Target, a bacterial TRCF domain-containing protein: VQRDKSECLINLRVDAYIPETYIADGPGRIEAYKRIAAIQTPEDAADVLDELIDRYGDPPPSVSDLVNVSLARVQA

Starting nanobody: QVQLQESGGGLVQPGGSLRLSCAASGSTFSTIFSGWYRQVPGKERELVATILDDGNTSFADSARGRFTISRGNAKNTVYLQMNNLKPEDTAVYYCWSIFRTRSVEVTWGQGTQVTVSS

Backbone model:
């Protein structure tokens, strides 16, 4: 019995999220999730990161991971 | 201004391996993301792999299990190790990076040809 490698990669995503300590405002966090979900290109990712840094400061690793997962998922 | 230079492409037989390099140079910067796209002429480009500054990686389904992505010790170079290469891996491979300078910017390399053929 062989396990599909894509299942293993899906399991590695568990820590990609926007913590309340980074964006405490609920509507702001929802907007950020929407912006990240709309990423299509590395340029989109750079634009989203630039705006997040400007508004909220350097993002924690969980937010950077979320951007990475969004970019990879679009192309997969 | 940051510039990216790919190297390591070439002709290889099916089942073979290649290691691509992407060296960043220029002004003071910190890298947030790096990755590789590939493009077969006449087709849409395809993301191959990404790596964050903390070492987390992601791969397209076509690359999973055969390719690995890493950074050099100085973190100015990104590597794509490609194993068990197949004819369908033939493409121009482009590296890209997202940098922080005074703002967040993206830069692309000029591409390196990988050909997998008997």
């Amino acid at each position: 019995v062989q396990r599909d490698k894509s299942e293993c990669l899906i399991n590695l995503r568990v820590d990609a999220y926007i913590p309340e300590t980074y964006i405490a405002d609920g509507p702001g966090r929802i907007e950020a999730y929407k912006r990240i979900a709309a990423i299509q290109t590395p340029e989109d990712a750079a634009d989203v990161l630039d705006e997040l840094i400007d508004r909220y400061g350097d993002p924690p690793p969980s937010v950077s991971d979320l951007v990475n997962v969004s970019l990879a998922r679009v192309q997969a | 201004q940051v510039q990216l230079q790919e190297s390591g492409g070439g002709l290889v037989q099916p089942g073979g391996s290649l290691r691509l390099s992407c060296a960043a140079s220029g002004s003071t910067f910190s890298t947030i993301f790096s990755g590789w796209y590939r493009q077969v002429p006449g087709k849409e480009r395809e993301l191959v792999a990404t790596i964050l500054d903390d070492g987390n990686t992601s791969f397209a389904d076509s690359a999973r299990g055969r390719f690995t992505i890493s950074r050099g010790n100085a973190k100015n170079t990104v590597y794509l190790q490609m194993n068990n290469l197949k004819p369908e891996d033939t493409a121009v491979y482009y590296c890209w990076s997202i940098f922080r300078t005074r703002s967040v910017e993206v830069t692309w390399g000029q591409g390196t040809q990988v050909t997998v053929s008997s």

The site is mostly helical, spanning target Q40 to I53 and S64 to A72. Binder CDR3 covers the first stretch, CDR2 meets the second, and F33 in CDR1 touches both. All structures and binding effects are computed, not measured.

With I98R/V104I in CDR3, predicted affinity decreases sharply. The original I98 rests on target P42, A45 and A46, and V104 on target A46, L49 and D50. The variant cannot be placed reliably, although arginine seems poorly suited to the nonpolar patch.

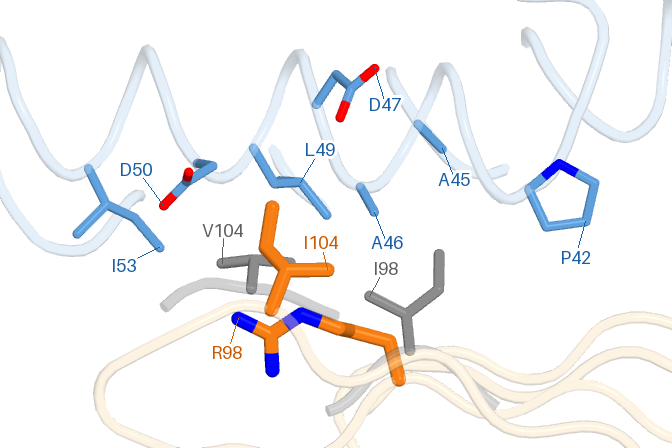
I98R/V104I overlaid on the earlier pose near target P42, A46 and D50, with old side chains gray, new ones orange and target residues blue. The close-ups each come from a single predicted structure, whose polar contacts are dashed; the discussion ignores those that don't recur across predictions.

F33N/I98L ranks worse than the start and also lacks a dependable pose. Asparagine removes the ring that lies against target L49, V67 and N68, while leucine moves the branch point at binder position 98. Either could loosen the packing.

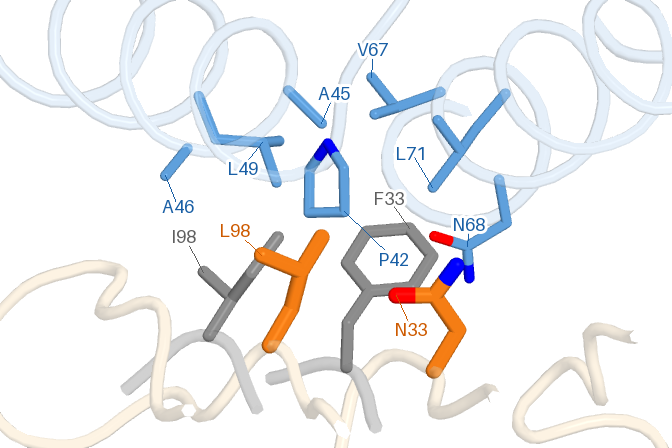
F33N/I98L with target P42, A46, L49 and V67.

F33Y/L52H is predicted to bind more tightly and becomes the incumbent, the basis for further substitutions. Y33 keeps the phenylalanine's contacts, reaches target L71 and hydrogen-bonds to the backbone of target S64. In CDR2, H52 gives up leucine's contacts with target D65 and N68 but adds a hydrogen bond to S64. Either new bond may help anchor the binder.

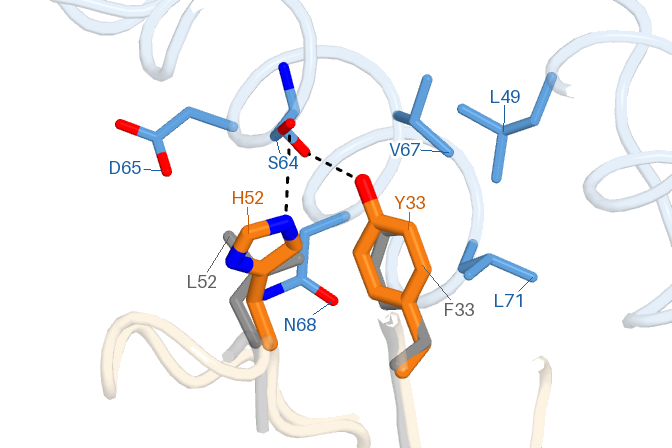
F33Y/L52H with target L49, S64, N68 and L71.

The CDR3 variant I98L/R100Q is far less likely to bind, by the model. In the incumbent, R100 lies against target I53 and pairs with target D58, a salt bridge that neutral glutamine cannot form. Without a reliable pose, the cause remains open.

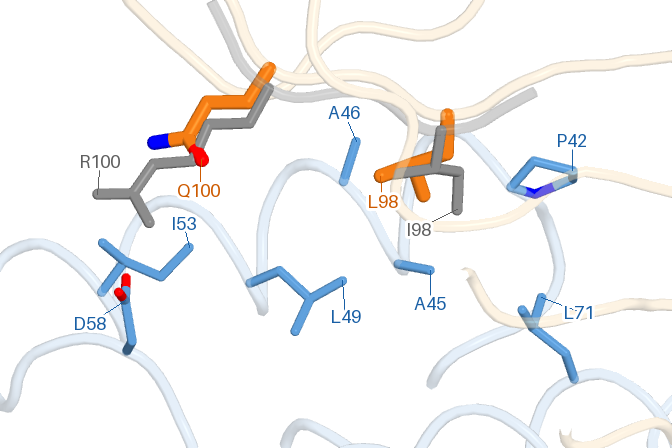
I98L/R100Q with target P42, A46, I53 and D58.

Y33F/H52D/V104T is inferior by the score. Both hydrogen bonds to target S64 disappear, and D52 sits near target D65, where like charges probably repel. T104 hydrogen-bonds to target D50 but leaves target L49.

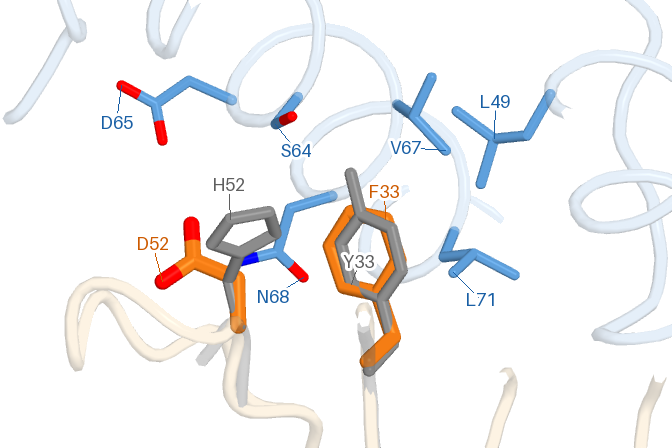
Y33F/H52D with target S64, D65 and N68.

Predicted affinity increases greatly with D53S/S58Y/S103R, which becomes the incumbent. In CDR2, S58 touches only target N68, whereas Y58 spreads over target D65, N68, V69 and A72 and hydrogen-bonds to D65. Binder position 53 has no stable contact, and position 103 only grazes target D50 before and after. Tyrosine is the likeliest contributor, though the other two substitutions make the binder more positive, which may suit this acidic site.

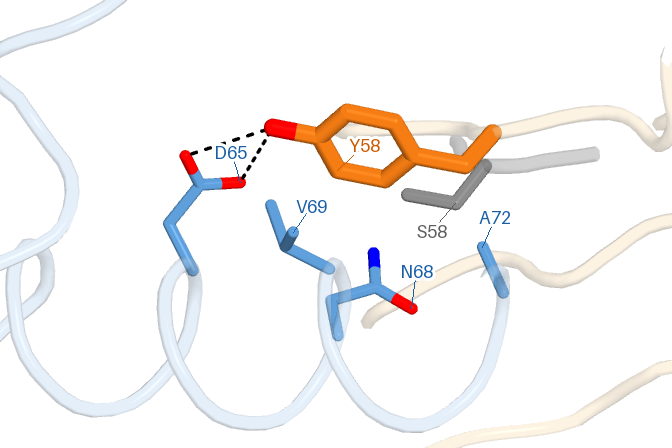
S58Y with target D65, N68, V69 and A72.

H52N/R103A ranks far worse. N52 hydrogen-bonds to target D65 instead of S64, and binder Y33 and W96 both lose target L71. Position 103 remains marginal, so disturbed packing or the lost positive charge may be responsible.

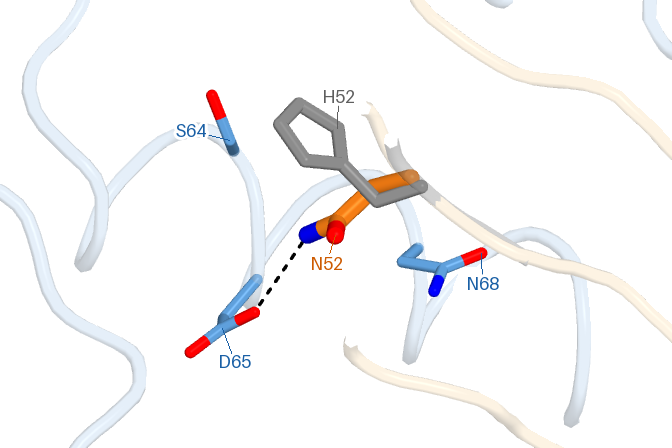
H52N with target S64, D65 and N68.

Y58N/V104I is predicted to bind much more weakly. Of the tyrosine's contacts, N58 retains only target A72. The longer I104 reaches target I53 but loses the backbone hydrogen bond that V104 makes to target D50. The added packing apparently cannot offset these losses.

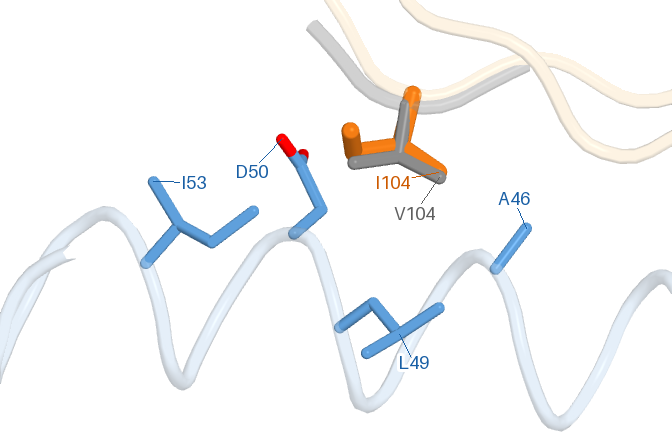
V104I with target A46, L49, D50 and I53.

For Y33W/Y58F/I98V, predicted affinity falls steeply. W33 gains target A45 and bonds to target N68 in place of the S64 backbone. F58 releases target D65 and V69, and the shorter V98 leaves target P42. The result suggests that an aromatic ring alone may not replace tyrosine and its hydroxyl.

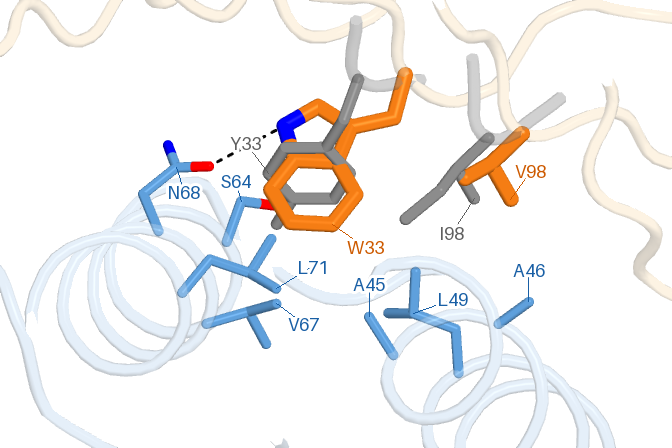
Y33W/I98V with target A45, A46, S64 and N68.

By the score, Y33F/H52Y/Y58S/V104T is greatly inferior. F33 and Y52 make no hydrogen bonds to target S64, and S58 merely brushes target N68. T104 again exchanges packing against target L49 for polar contact with D50. The thinner coverage of the target's S64 to A72 stretch plausibly drives the decline.

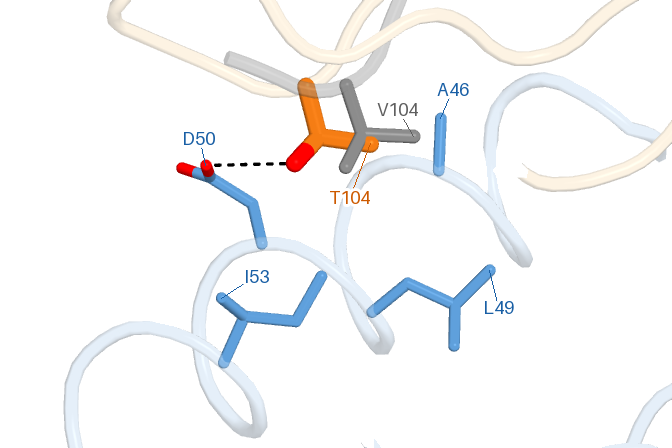
V104T with target A46, L49 and D50.

W96L/V104W/V106H, all in CDR3, ranks far worse and yields no trustworthy pose. In the incumbent, W96 bridges target P42 and L71, and V106 rests on target P42 and E43. Shrinking that bridge while enlarging two valines may spoil the fit.

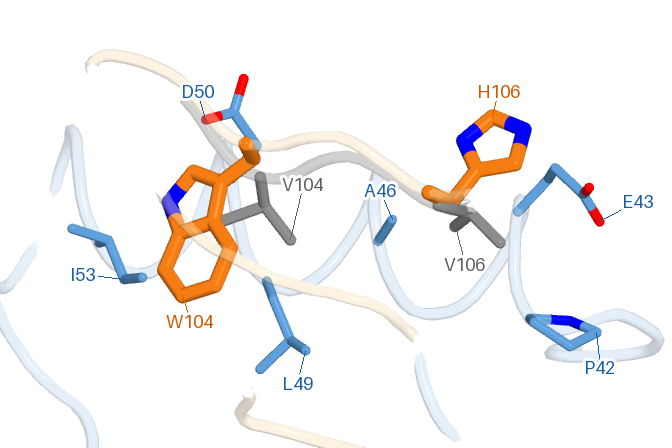
V104W/V106H overlaid on the earlier pose near target P42, E43, L49 and D50.

T57M/I98V leaves predicted affinity essentially unchanged, and the incumbent stays. Either residue at CDR2 position 57 scarcely reaches target N68, and V98 holds target P42 and A46 as isoleucine does. Valine shares isoleucine's branching next to the backbone, which may explain the tolerance.

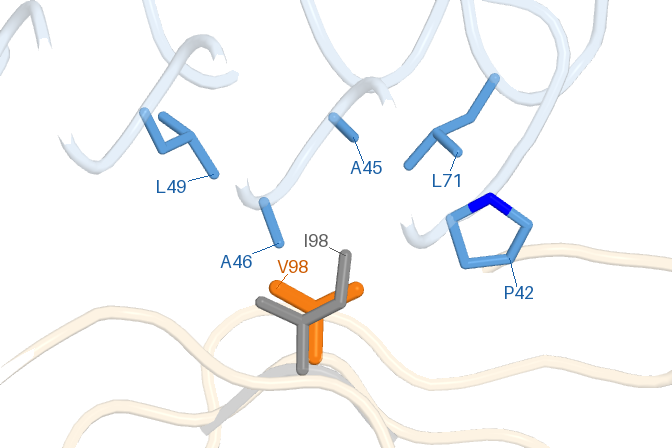
I98V with target P42 and A46.

T28S/I32L/R100K/T101S ranks better and is carried forward. CDR1 positions 28 and 32 and CDR3 position 101 have no persistent target contact before or after. K100 keeps target I53 but lacks arginine's salt bridge to target D58. These contacts do not explain the gain.

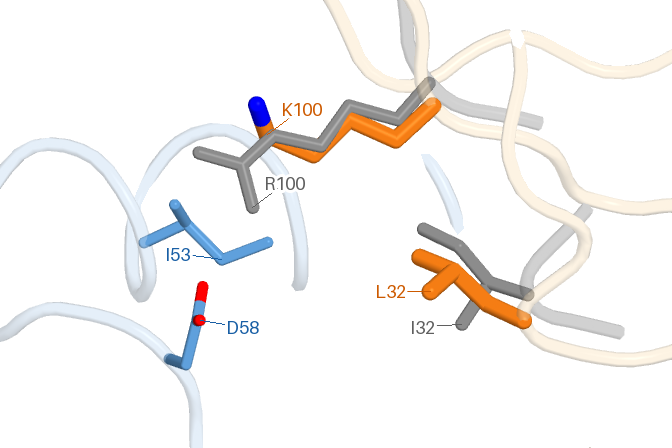
I32L/R100K with target I53 and D58.

The model finds T50S/Y58M/V104A much less likely to bind. In CDR2, S50 preserves the hydrogen bond to target N68, while M58 covers target N68, V69 and A72 but loses D65. The small A104 no longer packs against target L49 or D50, and binder Y33 and W96 leave target L71. Both polar and nonpolar losses probably contribute.

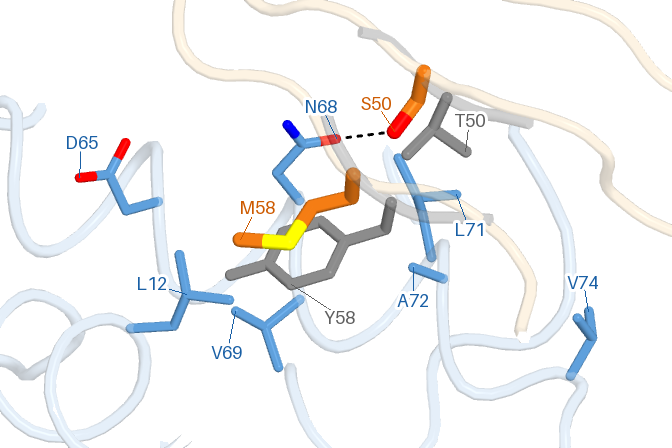
T50S/Y58M with target D65, N68, V69 and A72.

Much weaker binding is predicted for Y33F/H52I/N56G/R103S. The pose shifts, and although I52 adds contact with target N68, F33 cannot bond to target S64. G56 in CDR2 loses asparagine's hydrogen bonds to target D65 and N68, and S103 gives up the salt bridge that R103 now makes with target D50. The binder appears to need at least some of these polar anchors.

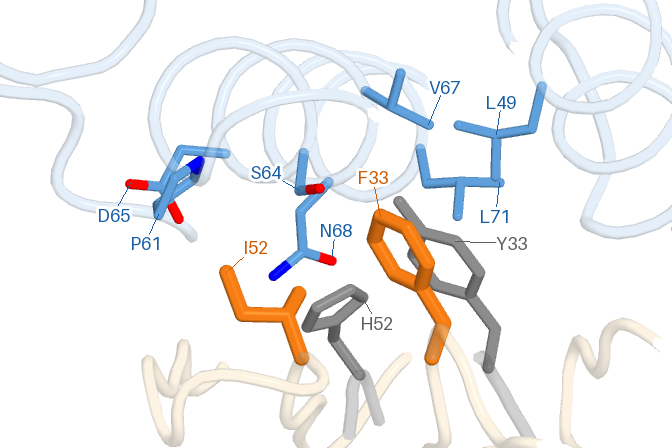
Y33F/H52I with target S64, V67, N68 and L71.

G55F/N56K/Y58W/I98F ranks far below the incumbent. F55 finds no stable partner, K56 replaces its hydrogen bonds with a salt bridge to target D65, and W58 touches only target N68. F98 adds target A45 and L49, but the pose moves and binder Y33 loses target L49, S64 and V67. The extra bulk may push the binder out of register.

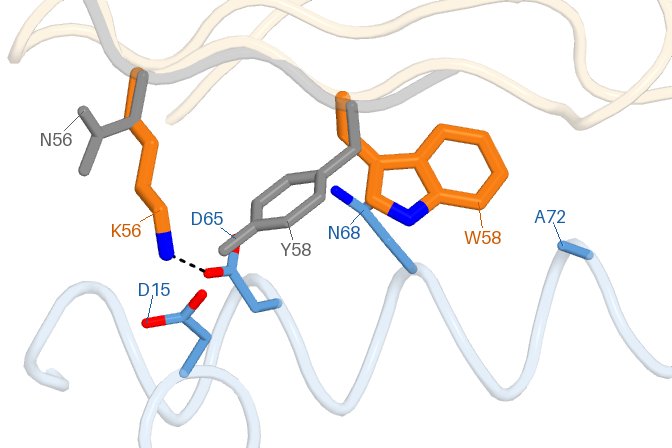
N56K/Y58W near target D65, N68 and A72, with the old binder overlaid on the new pose.

The best design overall carries T28S/I32L/F33Y/L52H/D53S/S58Y/R100K/T101S/S103R and ranks far better than the start, with a confidently predicted interface: QVQLQESGGGLVQPGGSLRLSCAASGSSFSTLYSGWYRQVPGKERELVATIHSDGNTYFADSARGRFTISRGNAKNTVYLQMNNLKPEDTAVYYCWSIFKSRRVEVTWGQGTQVTVSS

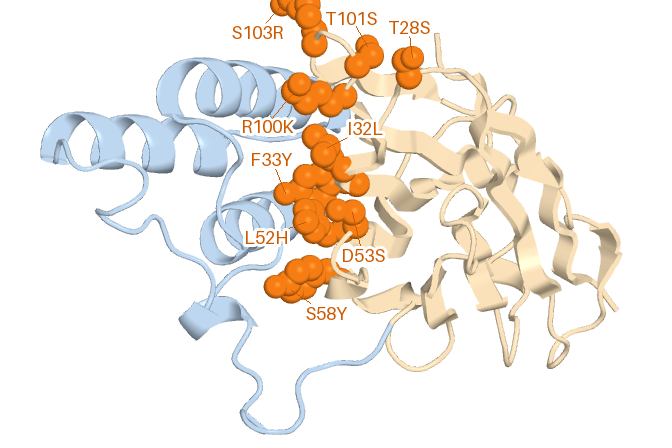
The whole final complex, with the target pale blue, the binder pale orange and side chains that differ from the start as orange spheres.

The predictions favor tyrosine at binder positions 33 and 58, where it combines packing with a hydrogen bond. Y33 covers target L49, V67, N68 and L71 and bonds to the S64 backbone, while Y58 lies along target N68, V69 and A72 and bonds to D65. Around them, the preferred binder has H52 against target S64, with T50 and N56 as polar partners for target N68 and D65. In CDR3, it keeps W96 across target P42 and L71, compact branched hydrophobic residues at 98, 104 and 106, and a positive charge at 103 near target D50. Framework Y37, L47 and W108 complete the interface at target P42, E43 and A72.

Because substitutions are tested in groups, these individual preferences are inferences. The predictions disfavor variants that replace either tyrosine, place an acid beside target D65, strip polar contacts from CDR2, or put bulky or charged residues against the target's nonpolar P42, A46 and L49 patch.